# Reading a minibinder interface on carboxymuconolactone decarboxylase

The target is a carboxymuconolactone decarboxylase from Micrococcaceae, possibly one domain of the full protein. Its binding site is mostly helical and mixes nonpolar side chains with polar and charged ones.

Target sequence: MSAQSENPVLETIGAITNASLGRSDLPADALLMIRIAALAAVDARPVSYLAHVGPSIESGVTARDVQNVLVAVAPIIGTARTMSAAINITEALGFAIAVLEEETK

Starting minibinder, 73 residues: NNSSPSDQLRLSRIAAWVGVILVLIAEGELPVQIISPEILEKFKSFFDKYGDPKKQAEFDRAYEIVKAMLEAQ

Folding the sequences together gives this model.
């Protein structure tokens, strides 16, 4: 984590994400499933998925939808990276739960 | 203390995700290796608090199956 400002890299990524969302006519669920596929392809760590869990759930993307995304990309990205994605998404959900419980205290 | 109607809906939807994931692992549709014991217990605690009561029995059975799978590793 950055010690100087809160998180300038994450703030920049958030701004790009918002700008991208505003420029796309894709339905929100399709857009978020595409983003999950891209994150799986680059072997993203749990923190990257964490930013997308809430919006995915709010858009109506289900856990089964995410499983189907991983099935769809497995022939392209391979079994190891697909398994890593499933692990990292599950860990991100665990972190999201902890954050949300703190926010509702 | 920051609980709002939209926060409650968000929490229940997350609990639904949690429940589906655990049931899929218990049924063999997702490999048990995707979940750690620490995350399993977080899922259980969260579902007990925010999960659909009508799904609780199914969730509890899935939890015991997945816990047993993890202990067998």
């Amino acid at each position: 984590m950055s010690a100087q400002s809160e998180n300038p890299v994450l703030e920049t990524i958030g701004a790009i994400t918002n700008a991208s969302l505003g420029r796309s006519d894709l339905p929100a669920d399709a857009l978020l499933m595409i983003r999950i596929a891209a994150l799986a392809a680059v072997d993203a760590r749990p923190v990257s998925y964490l930013a997308h869990v809430g919006p995915s759930i709010e858009s109506g993307v289900t856990a089964r939808d995410v499983q189907n995304v991983l099935v769809a990309v497995a022939p392209i990205i391979g079994t190891a990276r697909t398994m890593s994605a499933a692990i990292n998404i599950t860990e991100a959900l665990g972190f999201a739960i902890a954050v949300l419980e703190e926010e509702t205290k | 203390n920051n609980s709002s109607p939209s926060d409650q809906l968000r929490l229940s939807r997350i609990a639904a995700w949690v429940g589906v994931i655990l049931v899929l692992i218990a049924e063999g549709e997702l490999p048990v290796q995707i979940i750690s014991p620490e995350i399993l217990e977080k899922f259980k605690s969260f579902f007990d608090k925010y999960g659909d009561p009508k799904k609780q029995a199914e969730f509890d059975r899935a939890y015991e199956i997945v816990k047993a799978m993890l202990e067998a590793q």

The binder meets the site with two helices and the loop between them. Each mutant is made from the best design so far, called the template, and compared with it. All complexes here are modelled, so every outcome is a prediction rather than a measurement.

## 1. D7L

Q: What does D7L do near the start of helix 1?

A: It ranks higher than the start and becomes the template. The aspartate has no stable partner, whereas leucine rests against target L100, E103 and T104. It probably adds nonpolar contact while removing a negative charge near the acidic E103.

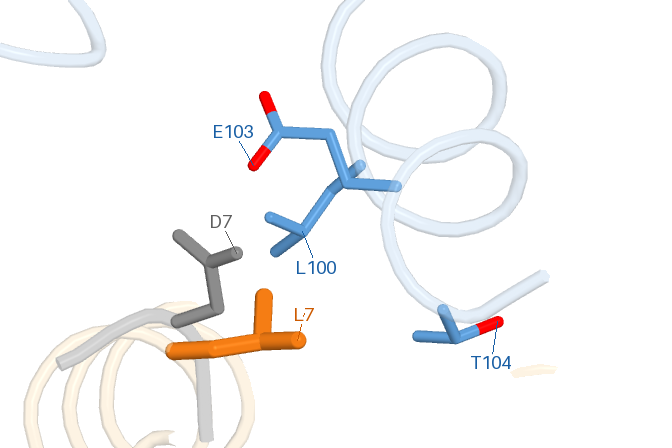
D7L beside target L100, E103 and T104, with the old side chain gray, the new one orange and target residues blue. Here and below, any dashes link polar atoms that lie close in one sampled model; some don't hold up in repeat predictions, and the text doesn't count them.

## 2. L11F+I21V

Q: How does L11F+I21V fare in helix 1?

A: The pair scores below the template. F11 meets the same target residues as leucine, L100 and T104, while the shorter V21 nearly loses target A63. Binder L7 also loses target E103. Either edit could be responsible.

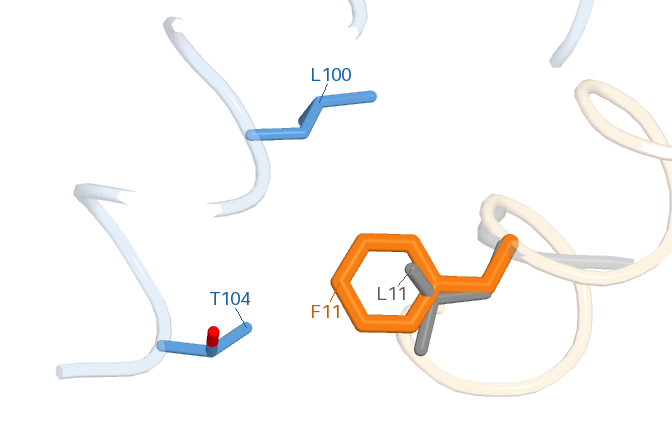
L11F with target L100 and T104.

## 3. I34Y

Q: What happens with I34Y in the loop?

A: It is expected to hurt. Isoleucine lies against target A86 and I87; tyrosine shifts to M83 and A86, and binder I35 loses target T90. The ring may be too bulky for the loop to sit as before.

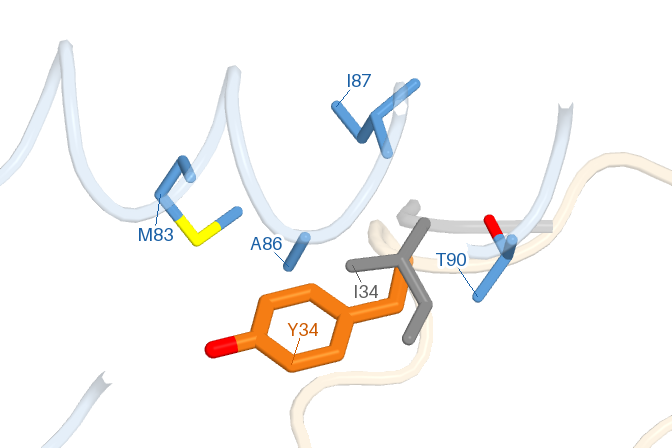
I34Y with target M83, A86, I87 and T90.

## 4. L11F

Q: What does L11F do alone?

A: It ranks lower, even without I21V. Position 11 keeps target L100 and T104, but binder L7 loses target E103, and binder R10 loses both target L100 and its salt bridge to E103. The rigid ring seems to disturb its neighbors without gaining a partner.

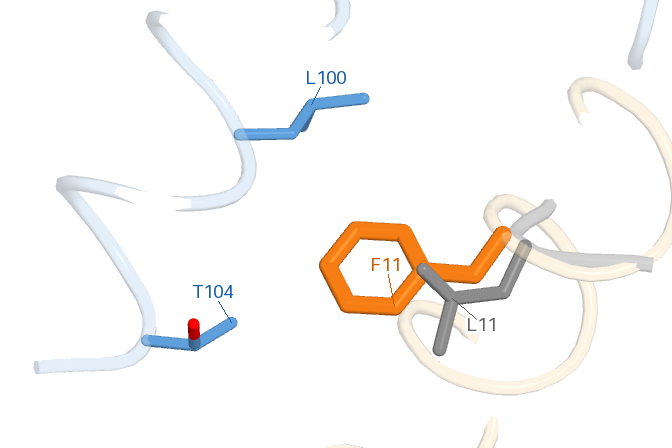
L11F beside target L100 and T104.

## 5. L24T

Q: Where does L24T, late in helix 1, rank?

A: About level with the template, which stays. Leucine only grazes target R64 and Q67, and threonine grazes Q67, so there may be little to lose. Binder W17 and I21 lose target I57 and A63, respectively, at no evident cost.

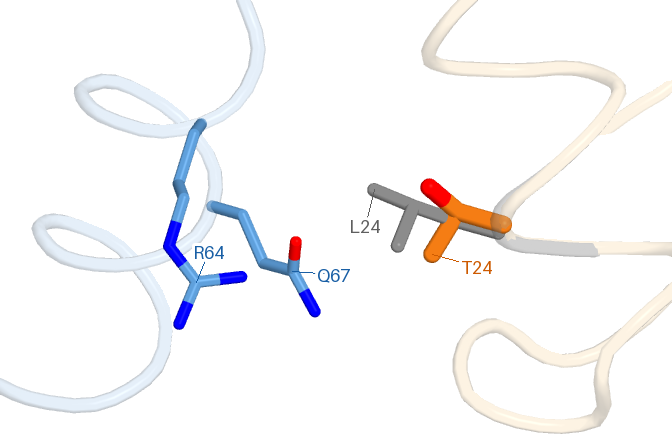
L24T with target R64 and Q67.

## 6. I34W

Q: How does the loop respond to I34W?

A: This mutant scores far below the template. Tryptophan keeps target A86 but gives up I87, and binder I35 again loses target T90. A bigger ring bringing a bigger penalty than tyrosine suggests that space here is limited.

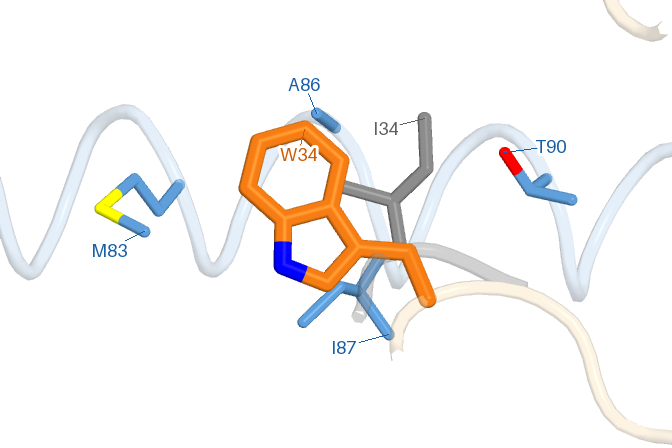
I34W with target M83, A86, I87 and T90.

## 7. V20I

Q: What comes of V20I in helix 1?

A: It is predicted to be tolerated, with no gain to carry forward. Both side chains touch target A63, and the extra carbon finds no new partner.

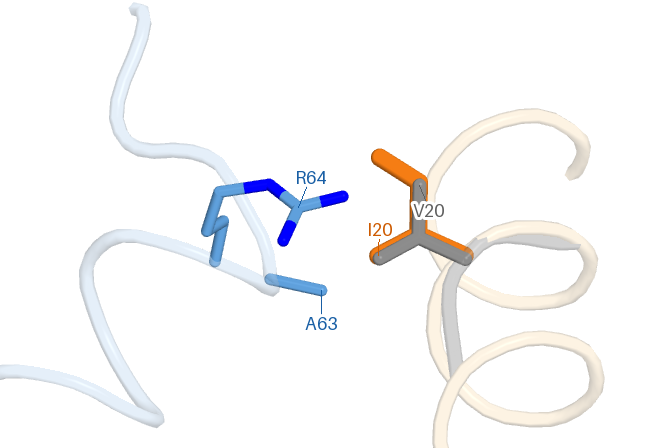
V20I with target A63 and R64.

## 8. L24A

Q: How does L24A compare?

A: It ranks about the same, leaving the template in place. Alanine gives up leucine's faint contacts with target R64 and Q67. Together with L24T, this suggests that the side chain contributes little in this template.

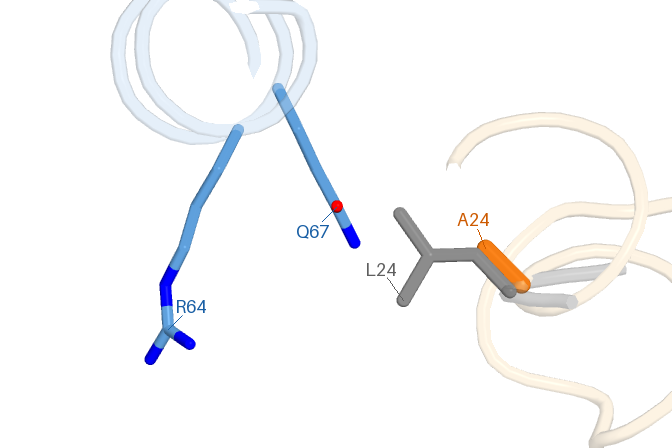
L24A with target R64 and Q67.

## 9. L7Q+R10H

Q: What is the effect of L7Q+R10H in helix 1?

A: The combination is predicted to be damaging. Glutamine loses leucine's contacts with target L100, E103 and T104. Histidine keeps target E58 but lacks arginine's contact with L100 and salt bridge to E103. Both losses plausibly matter, though this mutant cannot separate them.

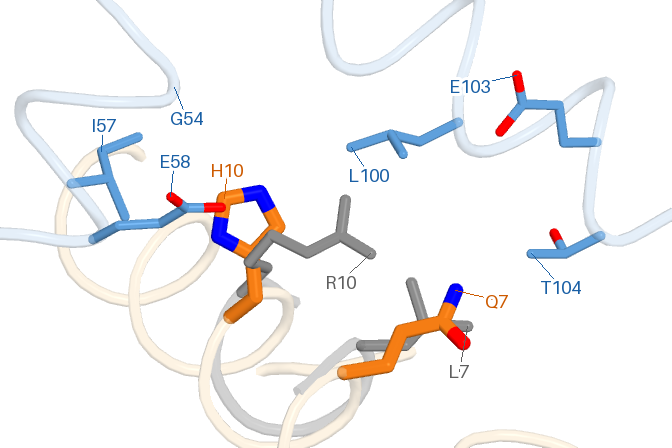
L7Q+R10H with target I57, E58, L100, E103 and T104.

## 10. E29T+I39H

Q: How does E29T+I39H, spanning the loop and helix 2, fare?

A: It ranks lower. Threonine trades the salt bridge with target R64 for a glancing contact with Q67. H39 meets target E91, where isoleucine only brushes T90 and G94. Binder I14 and L24 gain target L93 and Q67, respectively. The lost charge pair may outweigh these gains, but neither edit is tested alone.

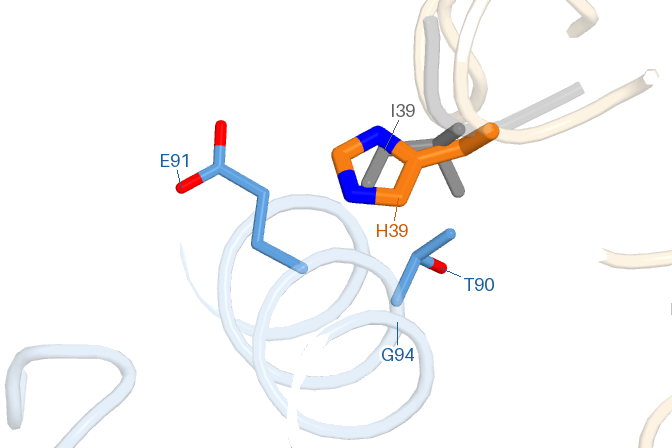
I39H with target T90, E91 and G94.

## 11. R13F

Q: What does R13F do in helix 1?

A: The ranking hardly moves, so the template stays. Arginine touches target I57 and hydrogen-bonds to the backbone of I57 and E58. Phenylalanine lies against target I57, G60 and V61, apparently an even exchange of polar bonds for surface contact.

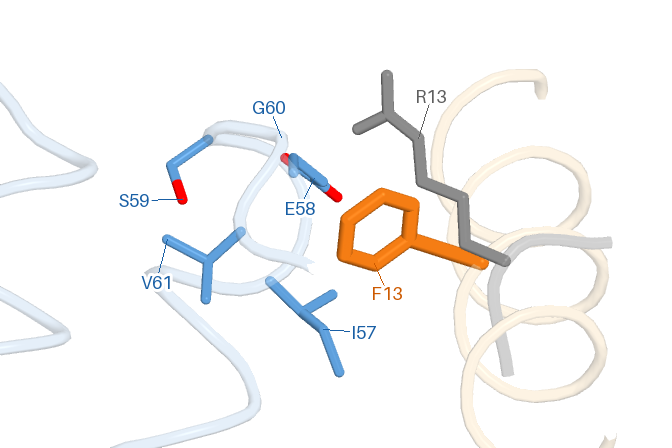
R13F with target I57, E58, S59, G60 and V61.

## 12. I14L

Q: Where does I14L, midway along helix 1, rank?

A: It scores above the template and replaces it. Leucine retains target I57 and L100 and adds A96 and I97. The two side chains are the same size, so the benefit probably comes from shape: branching farther from the backbone may suit this nonpolar patch.

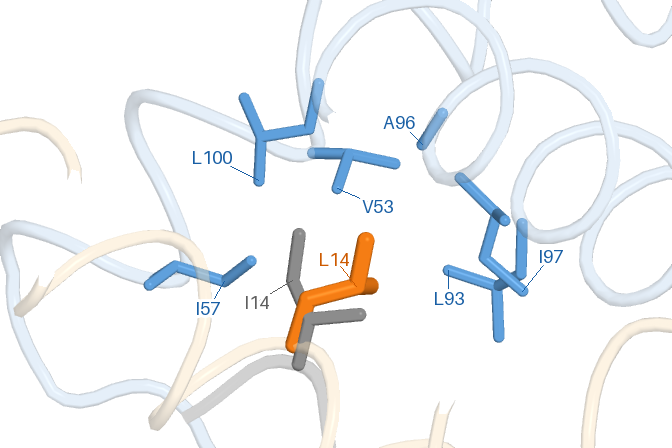
I14L with target V53, I57, L93, A96, I97 and L100.

## 13. W17F+I21W

Q: What happens with W17F+I21W, one helical turn apart?

A: The pair is predicted to be advantageous and is carried forward. F17 keeps target I57, T62, A63, V66 and L93, but loses S56 and V61, including the hydrogen bond to the V61 backbone. Where I21 reaches only target A63, W21 also meets V66, I89 and L93 and hydrogen-bonds to T90.

Nearby, binder V18 gains target L93, and binder L24 settles against target R64 and Q67. Binder R13 loses its hydrogen bond to target I57, while binder I34 and F43 lose target M83 and T90, respectively. Moving the largest ring may fill the nonpolar surface better, but neither edit can be credited alone.

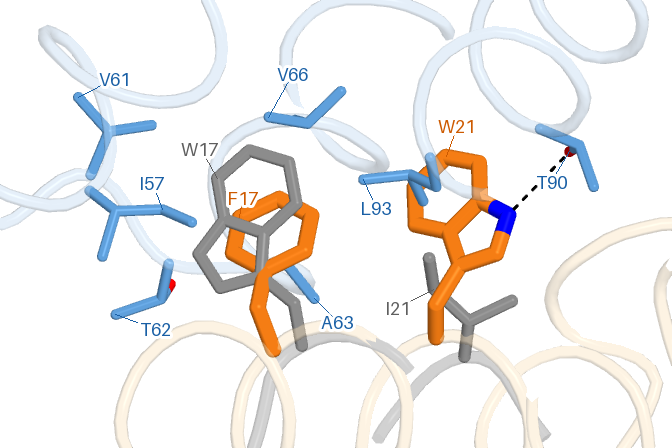
W17F+I21W with target I57, V61, T62, A63, V66, T90 and L93.

## 14. I34T

Q: How does I34T fare in the loop?

A: It roughly ties with the template and is not kept. Threonine retains target A86 and swaps I87 for T90, with a backbone hydrogen bond. The backbone of binder E29 also gains a hydrogen bond to target Q67. Unlike the aromatic rings, threonine has a compact, branched shape like isoleucine's, which may matter more than polarity.

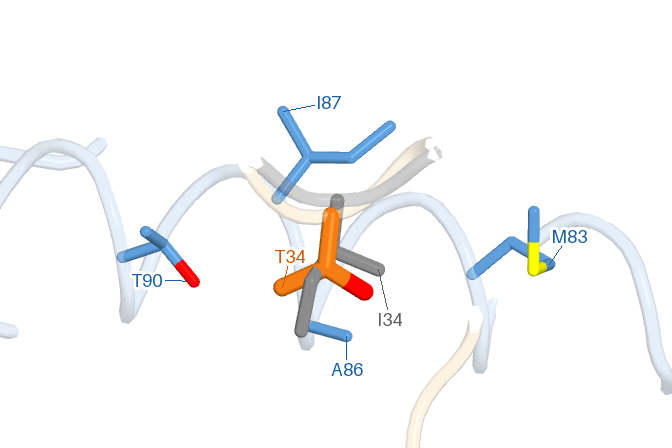
I34T with target M83, A86, I87 and T90.

## 15. L11R

Q: What comes of L11R in helix 1?

A: It is expected neither to help nor to hurt, so leucine stays. Arginine keeps target L100, loses T104 and hydrogen-bonds to the backbone of L100 and E103. Target L100 also gains binder F46 and loses binder L7. A flexible chain may adapt here where phenylalanine cannot.

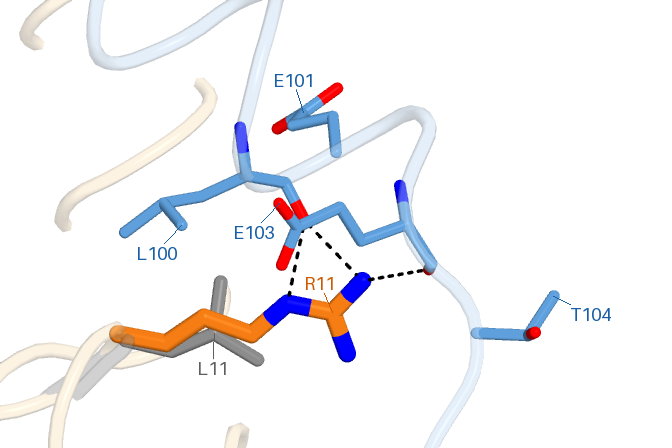
L11R with target L100, E101, E103 and T104.

## 16. V18I

Q: How does V18I compare in helix 1?

A: It ranks alongside the template, which is unchanged. Valine and isoleucine both rest against target L93, so the added bulk appears to offer nothing new.

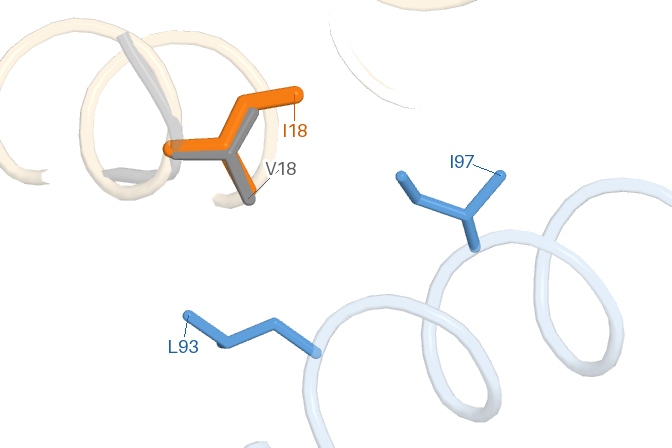
V18I with target L93 and I97.

## What this target wants

The best design is mutant 13, carrying D7L+I14L+W17F+I21W. It ranks far higher than the start, and its interface is predicted with confidence.

Final sequence: NNSSPSLQLRLSRLAAFVGVWLVLIAEGELPVQIISPEILEKFKSFFDKYGDPKKQAEFDRAYEIVKAMLEAQ

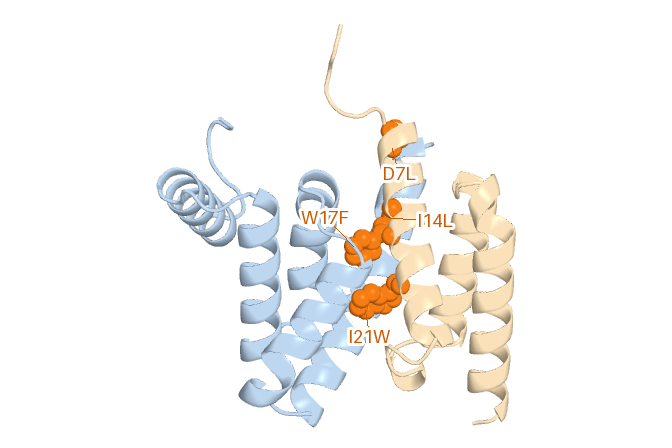
The whole final complex, with the target pale blue, the binder pale orange and side chains that differ from the start as orange spheres.

The predictions favor a nonpolar face along binder helix 1. Leucines at 7 and 14 gather around target L100, with L14 extending to target A96 and I97. F17 and W21, favored as a pair, cover target A63, V66 and L93, and the tryptophan hydrogen-bonds to target T90. From helix 2, binder F43 and F46 lie against target I97, though no mutant tests them.

The predictions also favor keeping binder R10 and E29, which form salt bridges with target E103 and R64, although that evidence comes from double edits. Loop position 34 suits a compact side chain, either isoleucine or threonine, and position 11 accepts leucine or arginine. Binder positions 13, 18, 20 and 24 tolerate the alternatives tried without clear benefit.

The edits to avoid are phenylalanine at 11 and large aromatic rings at 34, especially tryptophan. In the models, each costs neighboring binder residues their own contacts with the target.